# Reading a nanobody interface with an ArsR family regulator

The target was an ArsR family transcriptional regulator from Planctomycetota: MATQTKARPGSGKSGRAGSTKTQRSNSGNSETAIDEMFRAFSDRTRLRILNLLLRGEMCVGDLVSILEMSQPRVSQHLSCLRNSGLVVGRREGQWNHYSLAKPNSPFHRQLLKCLKLASAEMPESEQDEQRADALDHDGHCCS

The starting binder was a nanobody: QVQLVESGGGLVQPGRSLRLSCAASGYEIEFYLMAWYRQAPGKQRELVASIRVNGITNYADSVKGRFTISRDNGKNTVYLQMNSLKPEDTAVYYCNVNGRQYWGQGTQVTVSS

Structure prediction before any mutation:
Amino acid sequence: MATQTKARPGSGKSGRAGSTKTQRSNSGNSETAIDEMFRAFSDRTRLRILNLLLRGEMCVGDLVSILEMSQPRVSQHLSCLRNSGLVVGRREGQWNHYSLAKPNSPFHRQLLKCLKLASAEMPESEQDEQRADALDHDGHCCS
Amino acid sequence: QVQLVESGGGLVQPGRSLRLSCAASGYEIEFYLMAWYRQAPGKQRELVASIRVNGITNYADSVKGRFTISRDNGKNTVYLQMNSLKPEDTAVYYCNVNGRQYWGQGTQVTVSS
Repeated sequence: MATQTKARPGSGKSGRAGSTKTQRSNSGNSETAIDEMFRAFSDRTRLRILNLLLRGEMCVGDLVSILEMSQPRVSQHLSCLRNSGLVVGRREGQWNHYSLAKPNSPFHRQLLKCLKLASAEMPESEQDEQRADALDHDGHCCS
Repeated sequence: QVQLVESGGGLVQPGRSLRLSCAASGYEIEFYLMAWYRQAPGKQRELVASIRVNGITNYADSVKGRFTISRDNGKNTVYLQMNSLKPEDTAVYYCNVNGRQYWGQGTQVTVSS
């Protein structure tokens, strides 16, 4: 059995705040998004949003209505998707609209192919599609 | 840079057919909703037909049963087959990608005797 070590003494407060990687520079929209795109894809709610955006551009209000989630939660997911490069936003009046970004790499293109397959295998897709169809019939939130 | 080029318009007699094409470049249509809109003089632009990524189509009531939208992802092209044309179908027809983001320049369809 390993011997127990004494707890470390309190550390000094010298040095600057922990240095952060400057990976958020404005110079990169290259391959730096690969892991961010994967991370953005690995969430059930974000997959539902991406699947809905295969229907075309949608406003946040419609997404809120279809997903039955609070607007802050939906906006948070959309921000994650936008920061990963998977969606683009457009403001019109008081509303933000979102659509699938144009693929800008072979990897991005393959993720869109994967989305098409995943959409066919997600049980949530049927209900989400029914609610989206109802909005097409009854009127959109952001018109 | 996205370009949508519509073609196939023209002057035809009522009851005849036309096939419109929209060739896309700079955009891979296979991942996006594609649509045809039209605008008659003095009227607002209206949706005519749309086709989703999964192949589901939607049509304006005024064209159901007469018009058929289709896509060929391999040619990056979307089509509108317009049968049994009527004078009220006279308009400029526009191709559209992804809802409201990208538009073509339009092709004129005129139906008159």

The site combined helical residues of the target (Leu54, Arg55, Arg109, Leu112, Lys113, Lys116, Glu129) with a loop at Gly56 and Glu57 and a strand and loop running from Ser99 to Pro103. It offered hydrophobic patches among many positive charges.

All structures and binding outcomes here were computed, not measured. Numbering runs sequentially along each chain rather than by an antibody scheme. Each variant carried mutations in the binder and was compared with its parent, the best design so far, called the reference.

## 1. Tyrosine 32 to glutamate, leucine 33 to phenylalanine

Tyr32 lay against the target's Leu100 and Pro103 and hydrogen-bonded to its Ala101 backbone, while Leu33 rested on target Arg55 and Gly56. With these mutations applied, contact was predicted to weaken sharply. No reliable pose emerged, perhaps because glutamate suited the hydrophobic patch poorly. The starting design remained the reference.

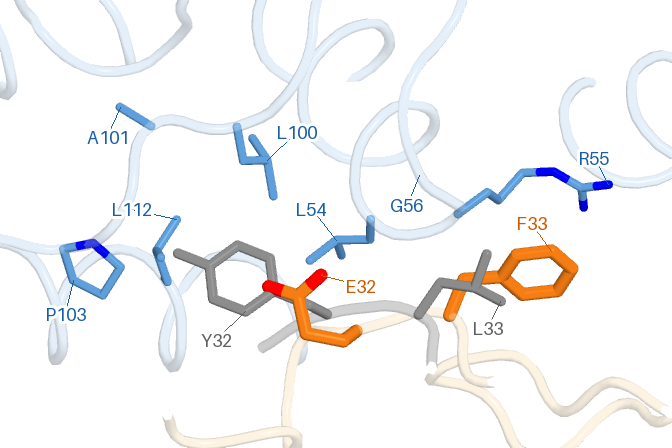
Tyrosine 32 to glutamate and leucine 33 to phenylalanine near target Arg55, Leu100 and Pro103, with old side chains gray, new ones orange and target residues blue. Each close-up shows one of several predicted models, with close polar atoms joined by dashes; the text goes by what most predictions agree on, which may be fewer bonds.

## 2. Leucine 33 to serine, valine 53 to isoleucine

Leu33 covered target Arg55 and Gly56, and Val53 touched target Leu54 and Lys116. The pair appeared to impair predicted binding severely. The binder's placement was uncertain, but losing leucine's fit plausibly mattered more than the conservative change at 53.

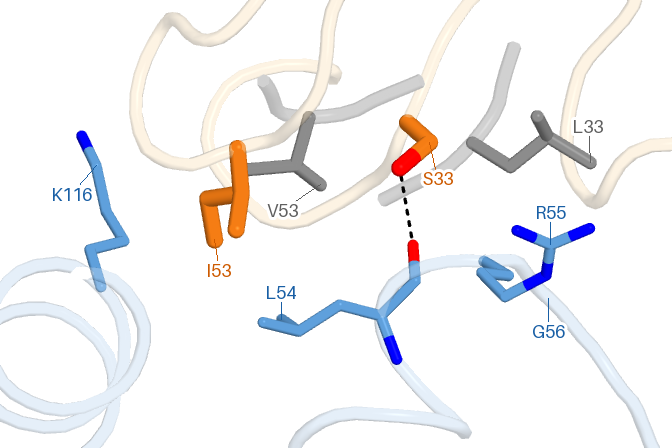
Leucine 33 to serine and valine 53 to isoleucine beside target Leu54, Arg55 and Lys116.

## 3. Leucine 33 to arginine, valine 53 to leucine

The same two residues, which spanned target Leu54 to Gly56 and Lys116, were replaced differently. Per the model, binding moved far downward from the reference. No dependable contacts could be read, although arginine may have both fitted poorly and repelled target Arg55.

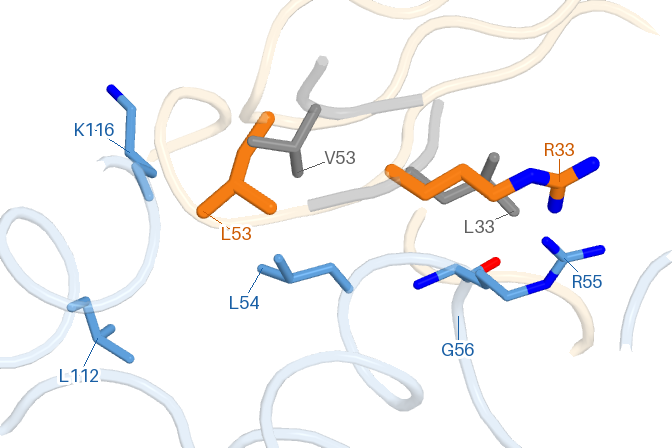
Leucine 33 to arginine and valine 53 to leucine near target Leu54, Arg55 and Lys116.

## 4. Glutamate 28 to aspartate, phenylalanine 31 to leucine

Glu28 packed against target Arg109 and formed a salt bridge with it. Phe31 lay across target Arg109, Leu112, Lys113 and Lys116. This variant was predicted to leave the binder about as able to bind, and was not carried forward.

Asp28 kept the salt bridge, while Leu31 reached only target Leu112 and Lys113. Elsewhere, Glu30 lost its bridge to target Lys116, and Arg100 lost both a bridge to target Glu92 and an unfavorable approach to target Arg90. Conserving charge at 28 and hydrophobicity at 31 may have sufficed.

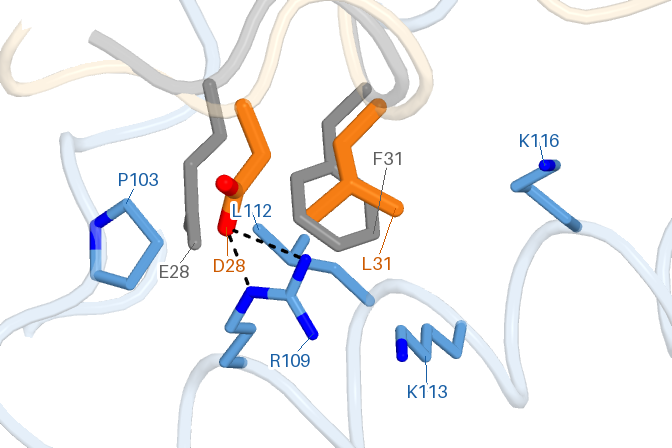
Glutamate 28 to aspartate and phenylalanine 31 to leucine near target Arg109, Leu112 and Lys113.

## 5. Leucine 33 to tryptophan, arginine 52 to aspartate

Both original residues leaned on target Arg55, Arg52 despite their like charges, and Arg52 also paired with target Glu129. Introducing these mutations gave much looser modelled binding. No trustworthy pose resulted. Aspartate might have complemented Arg55, but it probably sacrificed the Glu129 bridge, while tryptophan added considerable bulk.

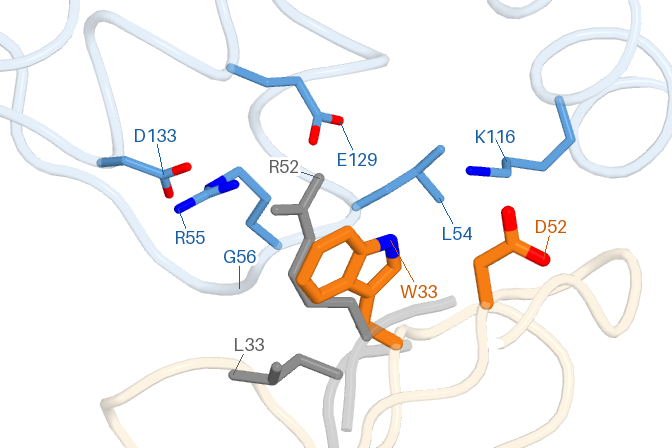
Leucine 33 to tryptophan and arginine 52 to aspartate near target Arg55 and Glu129.

## 6. Glycine 26 to leucine, phenylalanine 31 to tryptophan

The Gly26 backbone hydrogen-bonded to target Lys102, and Phe31 sat on the target helix around Leu112. In this binder, the mutations greatly reduced predicted binding. The complex was poorly defined. Tryptophan may have been too large, or replacing glycine may have strained the loop.

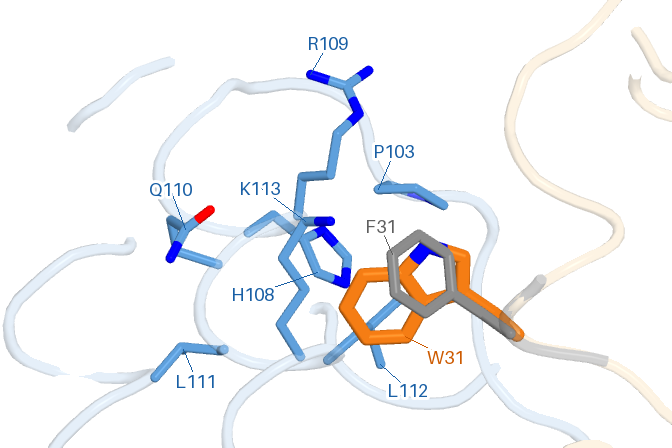
Phenylalanine 31 to tryptophan, laid onto the reference pose, near target Arg109, Leu112 and Lys113.

## 7. Glutamate 30 to tryptophan, glutamine 101 to alanine

Glu30 formed a salt bridge with target Lys116, and Gln101 hydrogen-bonded to target Ser99. With both replaced, contact was expected to weaken greatly. There was no reliable pose to explain why. Variant 4 had lost the same bridge without net cost, so tryptophan's bulk or the missing glutamine may have mattered more.

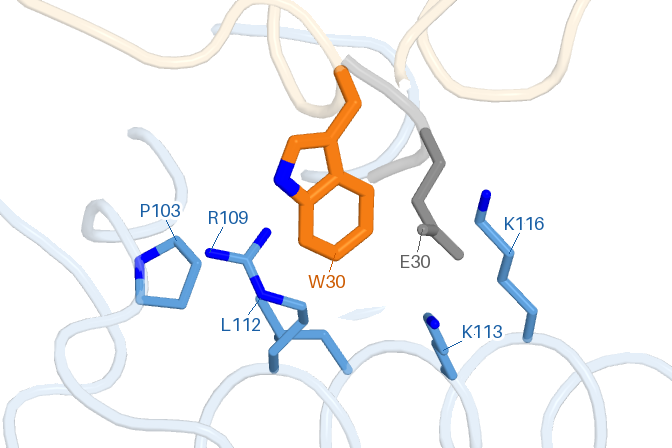
Glutamate 30 to tryptophan near target Lys113 and Lys116.

## 8. Tyrosine 32 to serine, leucine 33 to glutamate

Tyr32 covered target Leu100 and Pro103, and Leu33 met target Arg55 and Gly56. These mutations appeared to impair computed binding badly. The binder found no convincing position, suggesting that a possible charge pair with Arg55 could not replace the packing of both side chains.

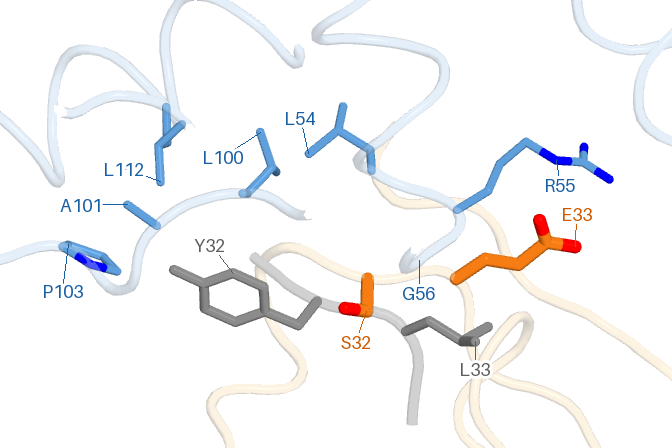
Tyrosine 32 to serine and leucine 33 to glutamate near target Arg55, Leu100 and Pro103.

## 9. Glutamate 30 to tyrosine, asparagine 98 to arginine

Glu30 paired with target Lys116, while Asn98 made a backbone-to-backbone hydrogen bond with target Glu57. Per the model, binding fell far below the reference. The new contacts were uncertain, but removing an acid and adding a base probably suited this positive surface poorly.

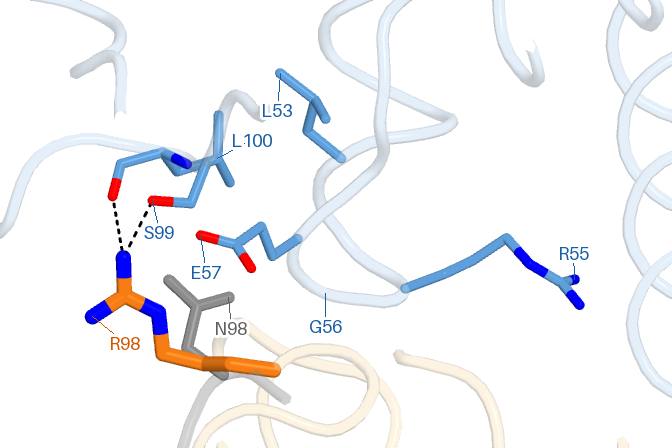
Asparagine 98 to arginine near target Arg55, Glu57 and Leu100.

## 10. Tyrosine 27 to phenylalanine, leucine 33 to tryptophan

Tyr27 rested against target Lys102, and Leu33 against target Arg55 and Gly56. The variant was predicted to leave the binder far less able to bind. It had no clear pose. Since position 27 lost only a hydroxyl, the altered shape at 33 seemed the likelier cause.

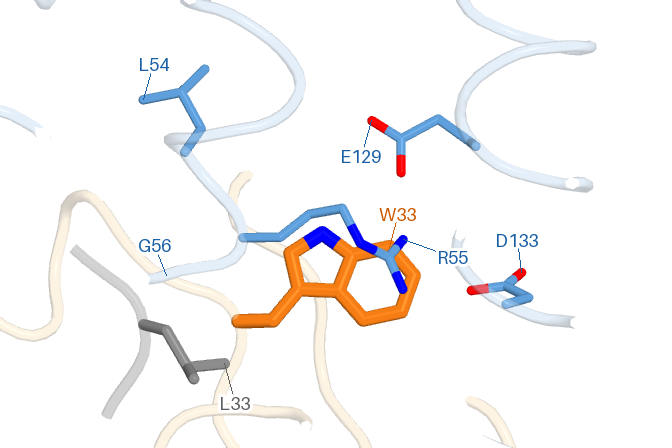
Leucine 33 to tryptophan beside target Arg55 and Gly56.

## 11. Phenylalanine 31 to glycine, tyrosine 32 to arginine

Together, these rings covered a target surface that included Leu100, Pro103 and Leu112. Introducing the mutations produced far looser predicted binding. No dependable arrangement emerged, consistent with stripping away much of the hydrophobic contact.

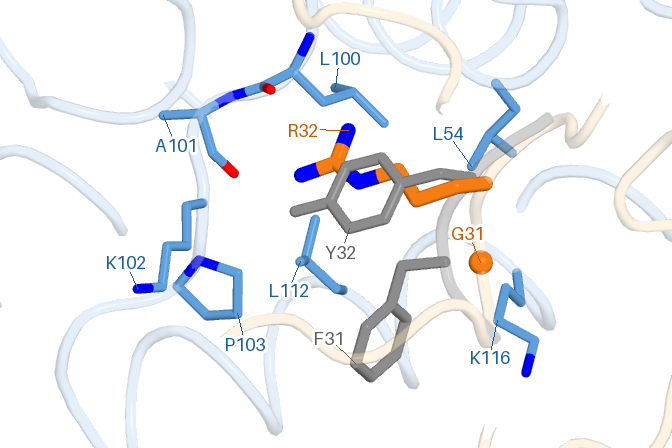
Phenylalanine 31 to glycine and tyrosine 32 to arginine, laid onto the reference pose, near target Leu100, Pro103 and Leu112.

## 12. Tyrosine 27 to isoleucine, glycine 99 to arginine

Tyr27 lay along target Lys102, whereas Gly99 only grazed target Glu57. In this binder, the pair reduced predicted binding sharply, leaving the starting design as the reference.

Arg99 packed against target Glu57, bridged to target Asp136 and hydrogen-bonded to the backbone of target Arg55, but came near that residue's positive charge. Ile27 scarcely reached Lys102, and binder Glu28, Tyr32 and Leu33 lost packing against target Arg109, Pro103 and Gly56, respectively. The new contacts apparently could not repay the loss of established ones.

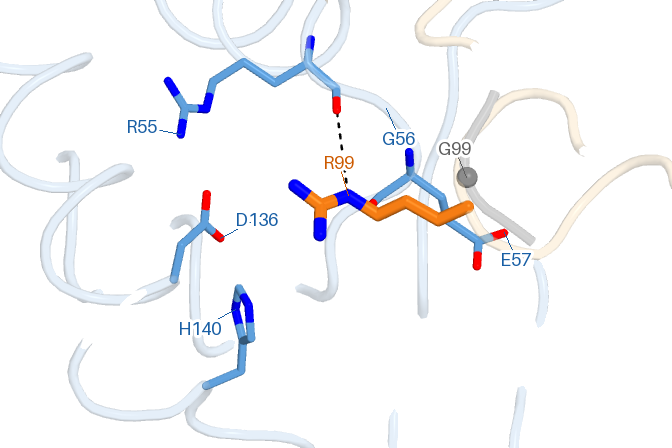
Glycine 99 to arginine near target Arg55, Glu57 and Asp136.

## 13. Valine 53 to phenylalanine, arginine 100 to asparagine

Val53 touched target Leu54 and Lys116. Arg100 paired with target Glu92 but sat close to target Arg90. With these mutations applied, contact was predicted to strengthen, and the variant became the reference.

Phe53 kept valine's partners, perhaps covering them more fully. Asn100 just brushed target Glu57, giving up the salt bridge but also the like-charge encounter, and Gln101 lost its bond to target Ser99. Better packing, less repulsion or both could explain the gain.

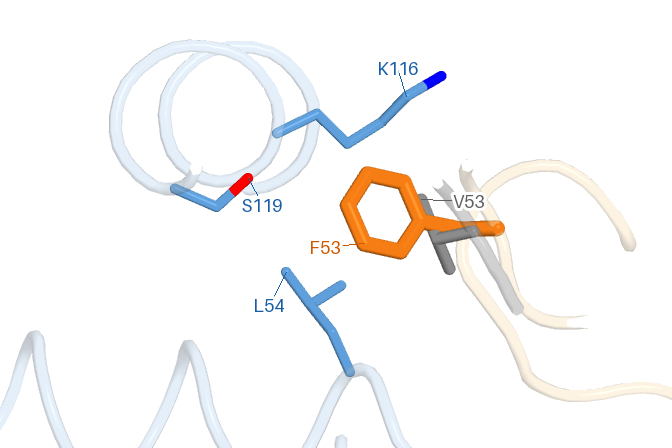
Valine 53 to phenylalanine near target Leu54, Lys116 and Ser119.

## 14. Tyrosine 27 to glutamine, glutamate 28 to phenylalanine

Tyr27 contacted target Lys102, and Glu28 paired with target Arg109. The mutations appeared to impair modelled binding severely and were dropped. The pose was unreliable, but a likely cost was the salt bridge that aspartate had preserved in variant 4, along with the ring at 27.

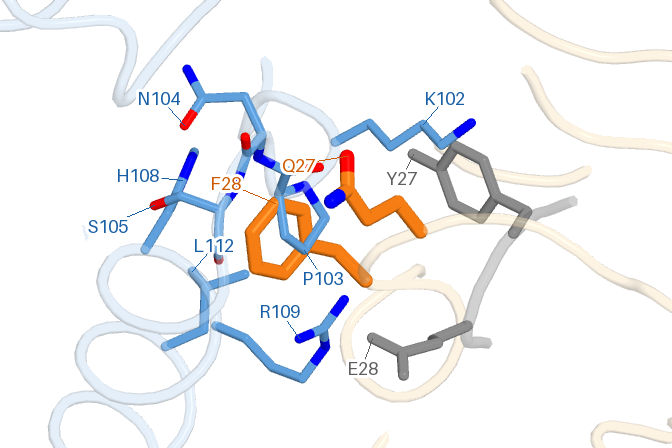
Tyrosine 27 to glutamine and glutamate 28 to phenylalanine, laid onto the reference pose, near target Lys102 and Arg109.

## 15. Tyrosine 32 to phenylalanine, glycine 99 to serine

Tyr32 covered target Leu100 and Pro103 and bonded to the target's Ala101 backbone, while Gly99 had no consistent partner. Per the model, binding moved upward, and this variant became the reference.

Phe32 retained the packing without the hydrogen bond, suggesting that the ring was what mattered. Binder Ser99 lay against target Glu57 and hydrogen-bonded to its backbone, while Asn98 lost its own backbone bond there. Gln101 regained its bond to target Ser99. Neither mutation was tested alone, so the credit could not be divided.

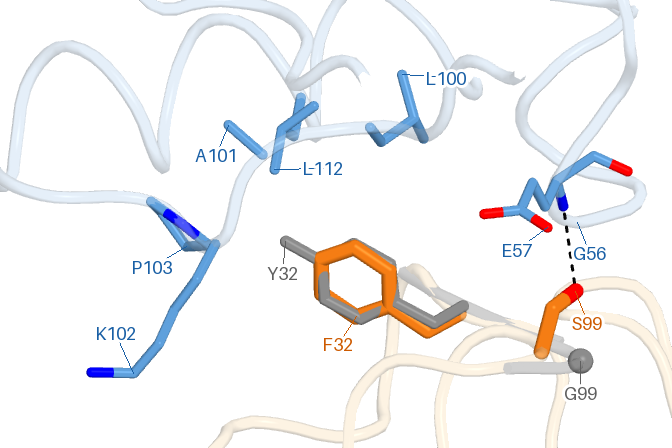
Tyrosine 32 to phenylalanine and glycine 99 to serine near target Glu57, Leu100 and Pro103.

## 16. Leucine 33 to aspartate, arginine 52 to aspartate

Leu33 and Arg52 both touched target Arg55, and Arg52 bridged to target Glu129. The variant was predicted to be far less able to bind and was not kept. No credible pose formed. Lost packing and repulsion from Glu129 may have outweighed any attraction to Arg55.

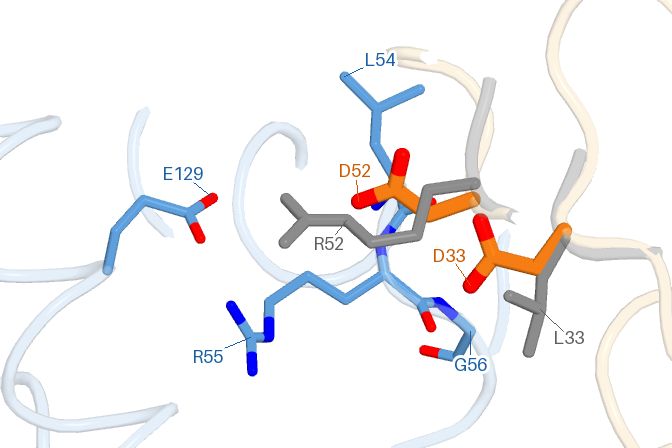
Leucine 33 and arginine 52 each changed to aspartate, laid onto the reference pose, near target Arg55 and Glu129.

## 17. Arginine 52 to glutamate, serine 99 to phenylalanine

Arg52 engaged target Arg55 and Glu129, and binder Ser99 held target Glu57. Introducing these mutations gave much looser computed binding, so the reference stood. The placement was again uncertain. Charge reversal near Glu129 and crowding near Glu57 were both plausible causes.

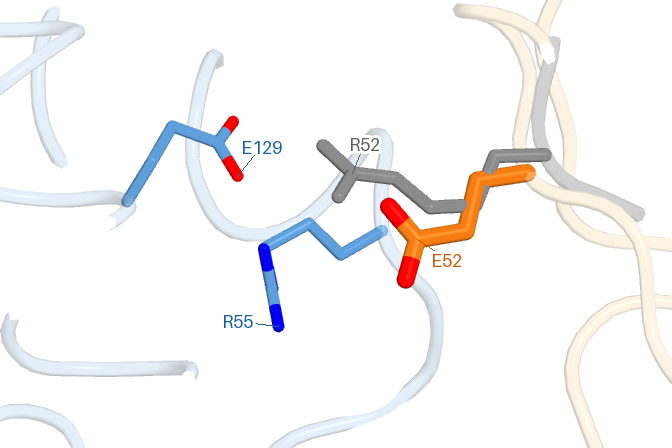
Arginine 52 to glutamate near target Arg55 and Glu129.

## What this target wanted from a binder

The best design was variant 15: QVQLVESGGGLVQPGRSLRLSCAASGYEIEFFLMAWYRQAPGKQRELVASIRFNGITNYADSVKGRFTISRDNGKNTVYLQMNSLKPEDTAVYYCNVNSNQYWGQGTQVTVSS

It carried tyrosine 32 to phenylalanine, valine 53 to phenylalanine, glycine 99 to serine and arginine 100 to asparagine, and was predicted to bind far better than the start. In its confidently modelled interface, Asn100 hydrogen-bonded to target Glu57 and lay against target Arg90, while Asn98 bonded to the target's Leu100 backbone.

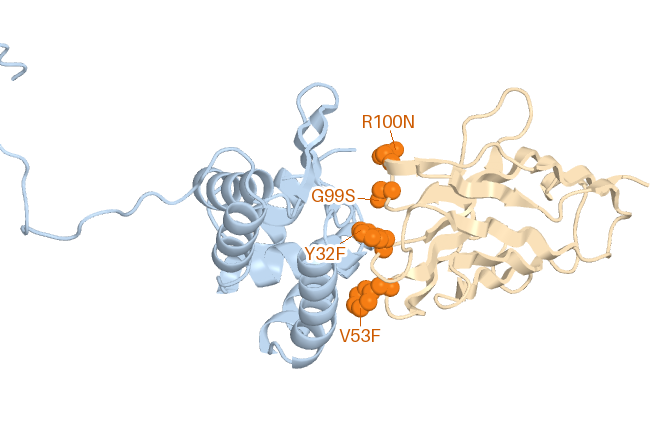
The whole final complex, with the target pale blue, the binder pale orange and side chains that differ from the start as orange spheres.

Because mutations always came in pairs, preferences at single positions remained inferences. The predictions favored a hydrophobic center: phenylalanine or leucine at binder position 31 against target Leu112, an aromatic ring at 32 over target Leu100 and Pro103, leucine at 33 on target Arg55 and Gly56, and phenylalanine at 53 against target Leu54 and Lys116.

Around that center, they favored Tyr27 on target Lys102, acids at 28 and 30 facing target Arg109 and Lys116, Arg52 paired with target Glu129, and small, neutral polar residues at 99 and 100 beside target Glu57. They disfavored every variant that replaced Leu33, removed the ring at 32, put glycine or tryptophan at 31, reversed the charge at 52, or placed a bulky side chain at 28, 30 or 99.